User: A binder has to cover a target's oily groups without stranding nearby polar ones away from water. How can a nanobody manage that on a transglutaminase-like domain-containing protein from Gammaproteobacteria?

The target: MLKHQVALGNNKAKTEINPGFSSWHDELSIILSALDDLPLECHGISCSISFILRKAGIKHRCVVGYVTDTLSGNCATPHVWIELNDGWIIDYRLRMWFGDEDEVPHGVFHPSSEPTLYYKRTSKDLDTFETSDFLDFETELKLSHVKVSDDFVLENPNITCNSINNN

The starting nanobody: QVQLVESGGGLVQAGGSLRLSCTASGRSIDDYNMAWFRQAPGKEREFLATVDYRRGRTYYMDSVKGRFTISRDKGKNTVYLQMDSLKPEDTAVYYCTANSYSDRGRQYWGQGTQVTVSS

A model of the two together, with the target as the first chain:
Amino acid sequence: MLKHQVALGNNKAKTEINPGFSSWHDELSIILSALDDLPLECHGISCSISFILRKAGIKHRCVVGYVTDTLSGNCATPHVWIELNDGWIIDYRLRMWFGDEDEVPHGVFHPSSEPTLYYKRTSKDLDTFETSDFLDFETELKLSHVKVSDDFVLENPNITCNSINNN
Amino acid sequence: QVQLVESGGGLVQAGGSLRLSCTASGRSIDDYNMAWFRQAPGKEREFLATVDYRRGRTYYMDSVKGRFTISRDKGKNTVYLQMDSLKPEDTAVYYCTANSYSDRGRQYWGQGTQVTVSS
């Protein structure tokens, strides 16, 4: 079914650059991509992202589990990623496993856009170790420059929580 | 290519202990994340524990955490699953797996070893 009226109902400024399922999630992906060049594997980058999300009041889970490509049977075990409360996934390190290919998702995406990938988390979140315990100085400095405004967070009411609104 | 062979399964009383072994050939286990899965009759395969080859970090499912321990012996090219405080619900075929970044996540499986826990 055609989604038809979206473009007519929108202000045409910058939002036309991301016509996917959600402009909010596309923008979050751009914001978090500032962390993509850190020399961190899936555990380290996911903890760093979790720190940013907590500071912004964005509800999420930092999880450990495995990811299977159901076509090839290839598997990333163990793997660490972020699950947002609205069902979206944040994963900037799957290409470390499955290859640096355009068809391997990278950033913020909804699982329905990736029907051949199976993400299976453990029954327990990766929450017993605070990210601050593992961050080196250069990572902490980079994190301090990533800004997620209160106005941006409020645009997605399904993701917010009653968190402390300070840095 | 790595080949994996599990051993050490058997019959044990509830509350008892077993140590499973997974011996690798063709390649070193130090190049792989090693994991254990199990499958009981009529049930889906269940992930249990893994050890990351780069930092040696271990992860466990809640159902086995505190009772099972994954470890490695480089000299024998072998991964172990020490299983303590066994329960009848631990009855299953246990599988050893290996995967790594260099194989684009290809996962290698052993043939499995049966563990039966009697009350």
């Amino acid at each position: 079914m055609l989604k038809h009226q979206v473009a007519l109902g929108n202000n045409k400024a910058k939002t036309e650059i991301n016509p996917g399922f959600s402009s909010w999630h596309d923008e979050l992906s751009i914001i978090l991509s500032a962390l993509d060049d850190l020399p961190l594997e899936c555990h380290g980058i996911s903890c760093s992202i979790s720190f940013i999300l907590r500071k912004a009041g964005i509800k999420h889970r930092c999880v450990v589990g495995y990811v299977t490509d159901t076509l090839s049977g290839n598997c990333a075990t163990p793997h660490v990623w972020i699950e947002l409360n609205d069902g979206w996934i944040i994963d900037y390190r799957l290409r470390m496993w499955f290859g640096d290919e355009d068809e391997v998702p990278h950033g913020v995406f909804h699982p329905s856009s990736e029907p051949t990938l199976y993400y299976k988390r453990t029954s327990k979140d990766l929450d017993t170790f605070e990210t601050s315990d593992f961050l080196d100085f250069e990572t902490e400095l980079k994190l301090s420059h990533v800004k997620v405004s209160d106005d941006f967070v409020l645009e997605n009411p399904n993701i917010t929580c009653n968190s402390i609104n300070n840095n | 290519q790595v080949q994996l062979v599990e051993s050490g399964g058997g019959l044990v009383q509830a509350g008892g202990s077993l140590r499973l072994s997974c011996t690798a050939s063709g390649r070193s286990i130090d190049d792989y994340n090693m994991a254990w899965f199990r499958q009981a009759p009529g049930k889906e395969r269940e992930f249990l524990a893994t050890v990351d080859y780069r930092r040696g970090r271990t992860y466990y499912m809640d159902s086995v955490k505190g009772r099972f321990t994954i470890s490695r012996d480089k000299g024998k090219n072998t991964v172990y699953l020490q299983m303590d405080s066994l329960k009848p619900e631990d009855t299953a075929v246990y599988y050893c797996t290996a995967n790594s970044y260099s194989d684009r996540g290809r996962q290698y499986w052993g043939q499995g070893t049966q563990v039966t826990v009697s009350s």

Reply: Mutating the nanobody offers clues, though all structures and outcomes here are computed, not measured. Each trial alters the parent sequence, the best design so far. Numbering is sequential along each chain, not an antibody scheme.

User: The starting design has no reliable pose, so its contacts are unknown. Does arginine 57 to glutamate, in the CDR2 loop, improve or worsen binding?

Reply: It improves predicted binding and is kept. Glu57 makes no stable target contact, so contacts don't explain the gain.

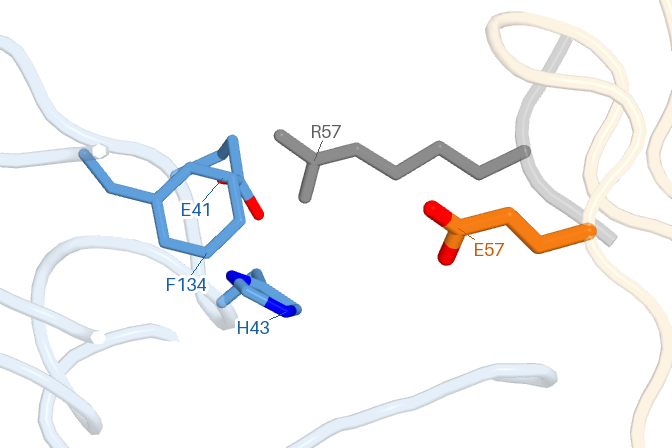
Arginine 57 to glutamate, with the old side chain gray, the new one orange, and target Glu41, His43 and Phe134 blue. Throughout, dashed lines are the polar contacts of just the one model drawn; the description keeps to bonds found in a majority of the models.

User: CDR2's Tyr59 rests against target Val64, Pro78, Thr122 and Lys124. Does tyrosine 59 to phenylalanine leave binding intact?

Reply: No, it impairs predicted binding. Of those partners, Phe59 keeps only Val64. Binder Tyr60 loses its hydrogen bonds to target Ser123, though binder Asp62 gains one. In this parent sequence, the hydroxyl may help seat the ring.

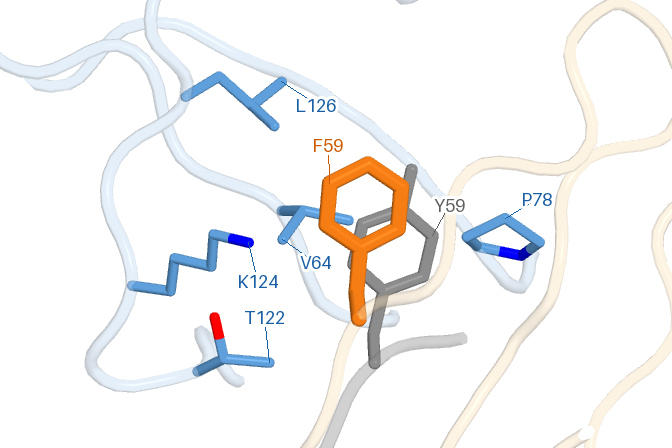
Tyrosine 59 to phenylalanine, with target Val64, Pro78, Thr122 and Lys124.

User: CDR2's Arg54 has no lasting contact. Would arginine 54 to tyrosine, together with tyrosine 59 to phenylalanine, mature affinity?

Reply: No, predicted affinity erodes, and no reliable pose emerges. Tyr54 apparently cannot offset the ring change here.

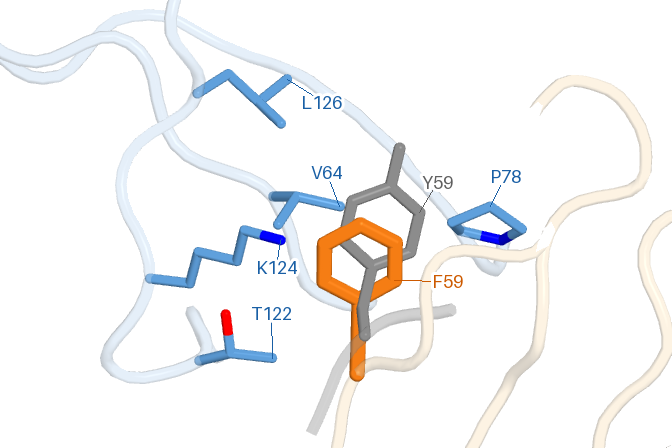
Tyrosine 59 to phenylalanine in the double mutant, with target Val64, Pro78 and Lys124.

User: CDR2's Thr50 touches target Pro78. In CDR3, Tyr101 touches target Met96 and Trp97, and Gln107 target Cys75. Does combining threonine 50 to phenylalanine, tyrosine 101 to phenylalanine and glutamine 107 to arginine tighten binding?

Reply: No, modelled binding is far weaker, and the placement is uncertain. Three contacting residues change at once, so none can be singled out.

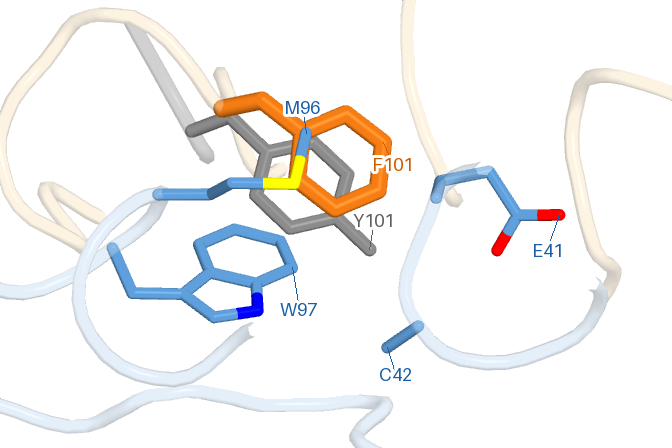
Tyrosine 101 to phenylalanine, with target Met96 and Trp97.

User: CDR3's Gly105 forms backbone-to-backbone hydrogen bonds with target Cys75 and Trp97. Does glycine 105 to methionine improve or worsen binding?

Reply: It worsens predicted binding, leaving no dependable pose. A side chain may obstruct the close approach of the backbones.

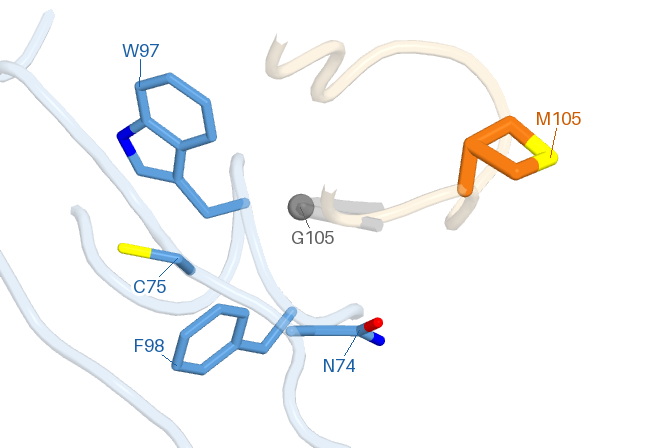
Glycine 105 to methionine, overlaid on the parent pose, with target Cys75 and Trp97.

User: CDR3's Ser100 grazes target Trp97. Does serine 100 to proline leave binding intact?

Reply: No, predicted binding suffers greatly, and the pose is unresolved. Proline restricts the backbone and removes its amide hydrogen, which could distort the loop.

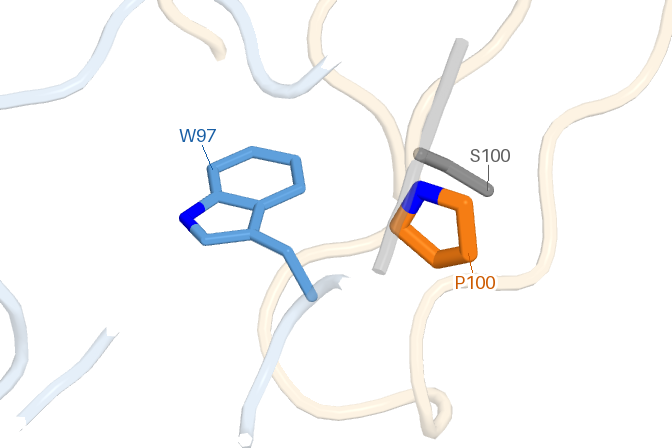
Serine 100 to proline, with target Trp97.

User: CDR3's Arg104 hydrogen-bonds through its backbone to target Asn74. Would arginine 104 to asparagine mature affinity?

Reply: No, it erodes predicted affinity, with no clear pose. Asparagine could make the same backbone bond, so that contact doesn't explain the loss.

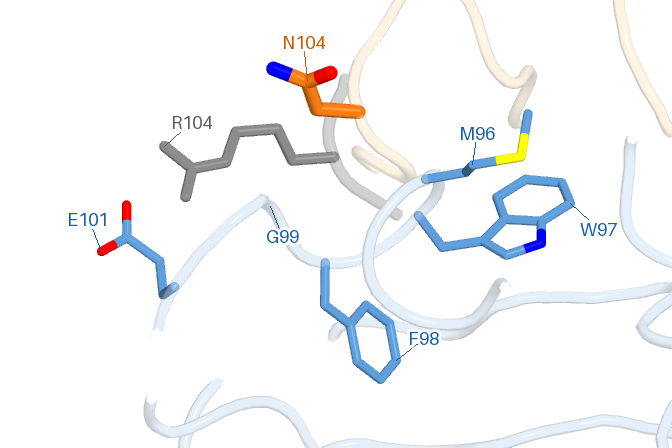
Arginine 104 to asparagine, with target Met96, Trp97 and Glu101.

User: Binder Gln107 lies against target Cys75. Does the glutamine 107 to isoleucine variant bind more tightly than the parent sequence?

Reply: No, predicted binding is weaker, although Ile107 keeps that contact and binder Arg55 now meets target His43. The position may prefer a polar amide.

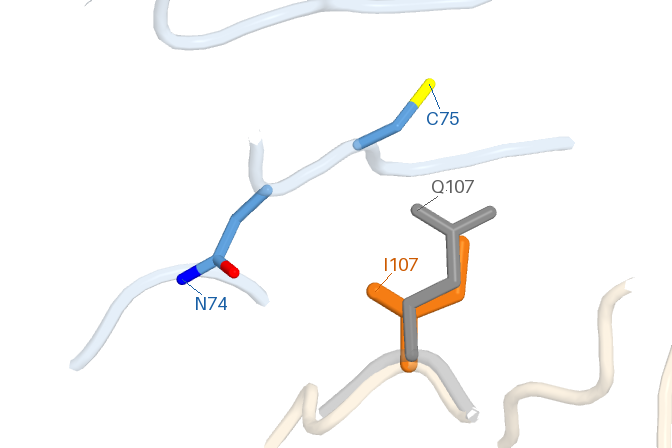
Glutamine 107 to isoleucine, with the parent overlaid on the new pose, beside target Asn74 and Cys75.

User: Binder Tyr59 still touches target Val64, Pro78, Thr122 and Lys124. Does tyrosine 59 to glutamine improve or worsen binding?

Reply: It greatly worsens predicted binding, and the nanobody cannot be placed reliably. Glutamine probably lacks the broad, flat face this patch favors.

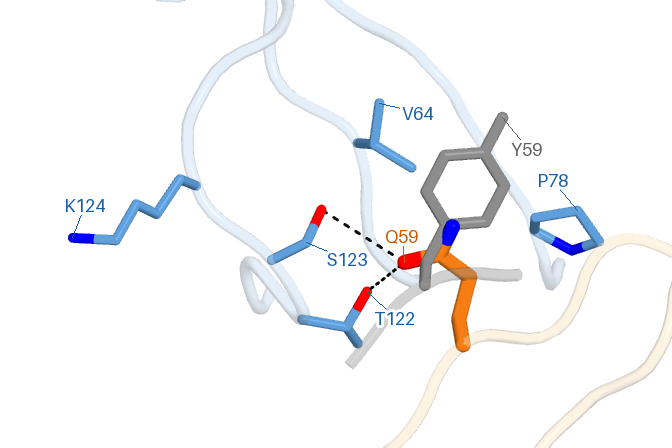
Tyrosine 59 to glutamine, with target Val64, Pro78, Thr122 and Lys124.

User: CDR1's Asn33 touches target Thr77 and Pro78, hydrogen-bonding to the former's backbone. CDR3's Ser100 and Arg106 brush target Trp97 and Asn74, respectively. Do asparagine 33 to threonine, serine 100 to leucine and arginine 106 to serine together leave binding intact?

Reply: No, computed binding falls steeply, with no settled pose. A lost hydrogen bond or leucine's bulk could contribute, but this trial isolates neither.

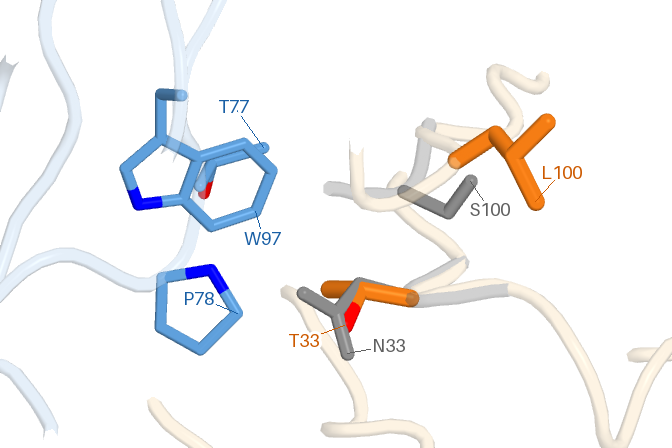
Asparagine 33 to threonine and serine 100 to leucine, overlaid on the parent pose, with target Thr77, Pro78 and Trp97.

User: CDR2's Asp52 grazes target Pro78, binder Arg54 has no stable partner, and CDR3's Asn99 touches target Trp97. Would combining aspartate 52 to methionine, arginine 54 to tyrosine and asparagine 99 to valine mature affinity?

Reply: Yes, predicted affinity matures, and all three carry forward. The pose shifts: Met52 and Tyr54 meet target His43, Tyr54 touches and hydrogen-bonds to target Asp133, and Val99 covers target Pro78 and Trp97. Binder Thr58 gains a backbone hydrogen bond to target Lys124, while binder Gln107 leaves target Cys75. Added nonpolar packing may help, though no single mutation earns the credit.

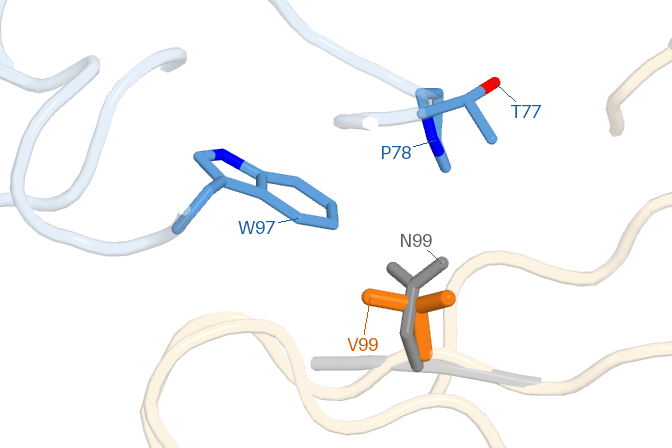
Asparagine 99 to valine, with the parent overlaid on the new pose, beside target Thr77, Pro78 and Trp97.

User: CDR2's Arg55 now forms a salt bridge with target Asp133. Binder Tyr101 touches target Glu41, Cys42, Met96 and Trp97 and hydrogen-bonds to target Pro78's backbone, while binder Arg104 skims target Met96. Does combining arginine 55 to lysine, tyrosine 101 to serine and arginine 104 to lysine tighten binding?

Reply: No, predicted binding is far weaker, without a trustworthy pose. The charges are preserved, so the lost ring or arginine's shape may matter.

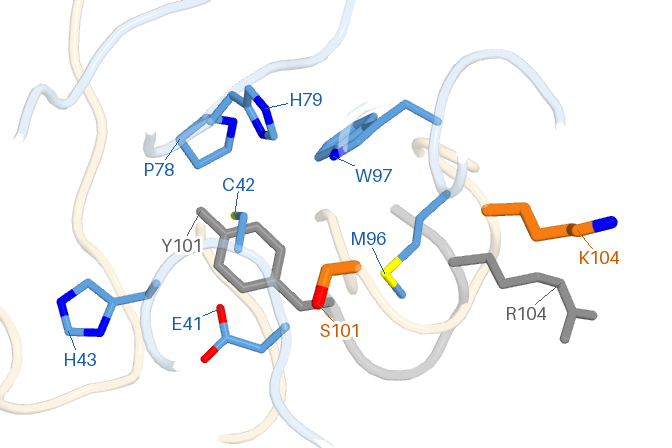
Tyrosine 101 to serine and arginine 104 to lysine, with target Glu41, Cys42, Met96 and Trp97.

User: Binder Tyr59 now touches target Val64, Thr122, Lys124 and Leu126, with binder Tyr101 and Arg104 as just described. Do tyrosine 59 to asparagine, tyrosine 101 to methionine and arginine 104 to serine together improve or worsen binding?

Reply: They sharply worsen predicted binding and leave the pose undetermined. Removing both rings plausibly costs packing, though the mutations' shares are unknown.

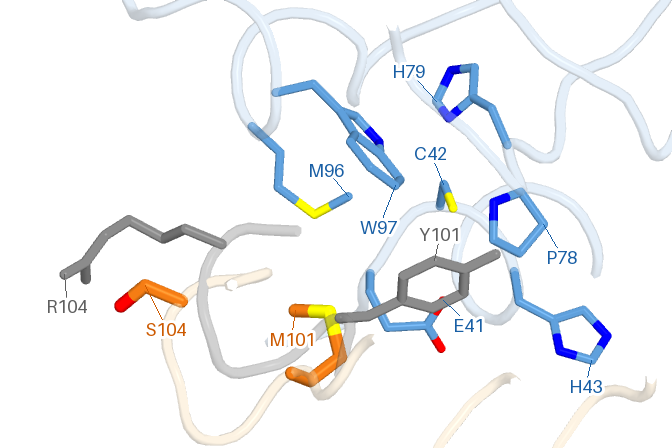
Tyrosine 101 to methionine and arginine 104 to serine, overlaid on the parent pose, with target Cys42, Met96 and Trp97.

User: Given those same contacts, does tyrosine 59 to methionine alone leave binding intact?

Reply: No, modelled binding is severely impaired, with no convincing pose. A flexible, oily chain seems a poor substitute for a ring.

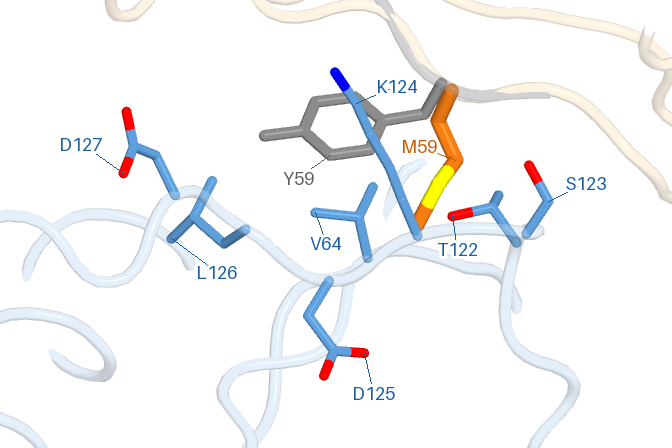
Tyrosine 59 to methionine, overlaid on the parent pose, with target Val64, Thr122, Lys124 and Leu126.

User: On that same patch, would tyrosine 59 to phenylalanine mature this parent sequence's affinity?

Reply: Yes, predicted affinity matures, and the mutation is kept. Phe59 retains all of tyrosine's partners, although binder Tyr54 loses its hydrogen bond to target Asp133. This mutation hurt earlier, so the shifted pose may seat the ring without needing a hydroxyl.

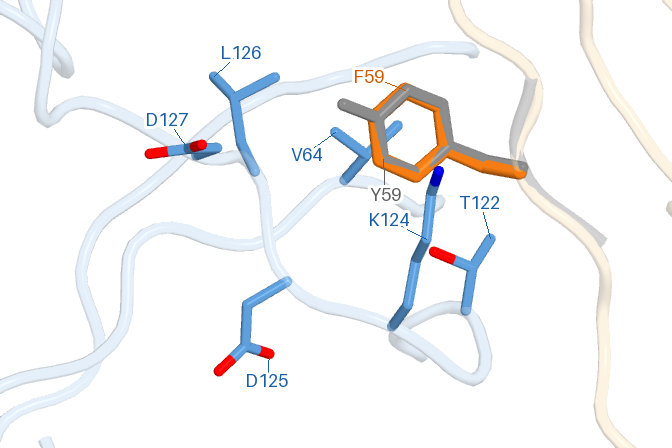
Tyrosine 59 to phenylalanine, with target Val64, Thr122, Lys124 and Leu126.

User: Binder Arg106 now has no persistent contact. Does the arginine 106 to lysine variant bind more tightly?

Reply: No, predicted binding is essentially unchanged, and the parent sequence stays. Lys106 also lacks a partner and keeps the charge, which probably explains the indifference.

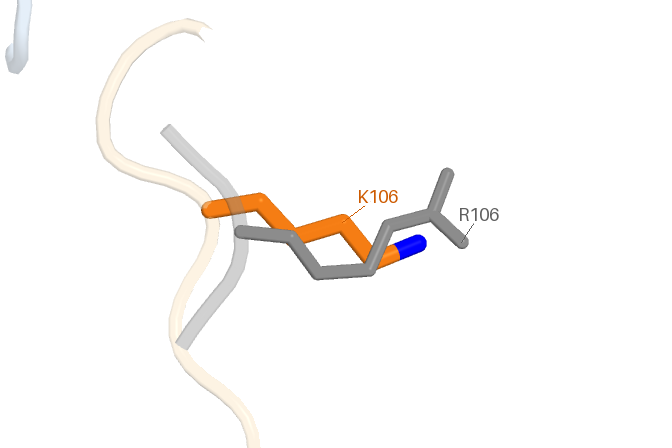
Arginine 106 to lysine, with no target residue near enough to draw.

User: CDR1's Met34 has no stable target contact, and binder Val99 now touches only target Trp97. Do methionine 34 to valine and valine 99 to asparagine together improve or worsen binding?

Reply: They improve predicted binding, and both are kept. Val34 stays clear of the target, while the restored Asn99 touches target Trp97 and hydrogen-bonds to the backbone of target Thr77 and Pro78. Binder Phe37 gains contact with target Tyr66 as binder Met61 moves from it to target Lys120. Satisfying backbone polar groups may help, but an indirect effect of Val34 is also possible.

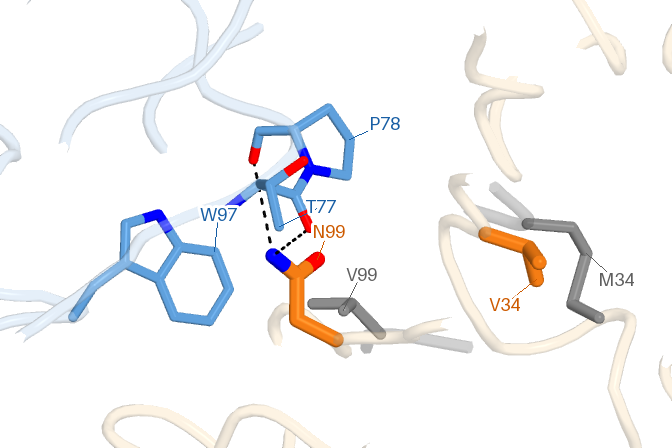
Valine 99 to asparagine and methionine 34 to valine, with target Thr77, Pro78 and Trp97.

User: Which design is best overall?

Reply: This one, with Val34, Met52, Tyr54, Glu57 and Phe59. It is predicted to bind far better than the start, through a confidently modelled interface.

Its sequence: QVQLVESGGGLVQAGGSLRLSCTASGRSIDDYNVAWFRQAPGKEREFLATVMYYRGETFYMDSVKGRFTISRDKGKNTVYLQMDSLKPEDTAVYYCTANSYSDRGRQYWGQGTQVTVSS

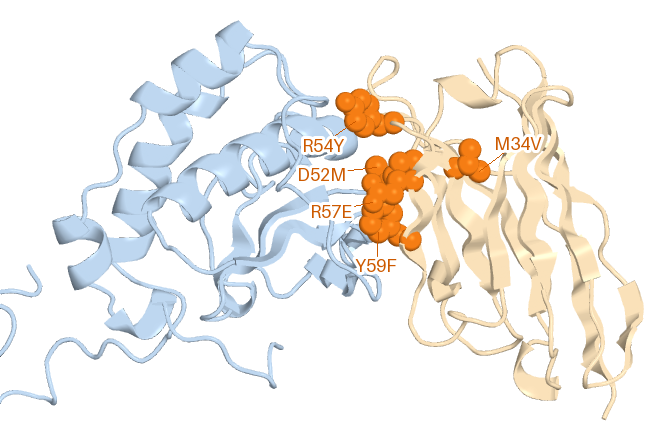
The final complex, target pale blue and binder pale orange, with side chains that differ from the start as orange spheres.

User: What does this target want from a binder?

Reply: The predictions favor two aromatic anchors: Phe59 against target Val64, Thr122, Lys124 and Leu126, and Tyr101 against target Glu41, Cys42, Met96 and Trp97. Whether position 59 prefers phenylalanine or tyrosine depends on the surrounding sequence, and position 101 is never mutated alone.

In the modelled interface, binder Asn33, Thr50 and Met52 cover target Pro78, binder Tyr54 rests on target His43, and the framework rings Phe37 and Phe47 meet target Tyr66. Charges pair up, binder Arg55 with target Asp133 and binder Glu57 with target Lys124. The amides of binder Asn99 and Gln107 hydrogen-bond to target backbone, while binder Thr58, Tyr60 and Gly105 bond through their own backbones.

The predictions disfavor nonaromatic residues at binder position 59, proline at 100, asparagine at 104, methionine at 105 and isoleucine at 107. They favor keeping the rings, the amides and a CDR3 backbone free to lie close to the target.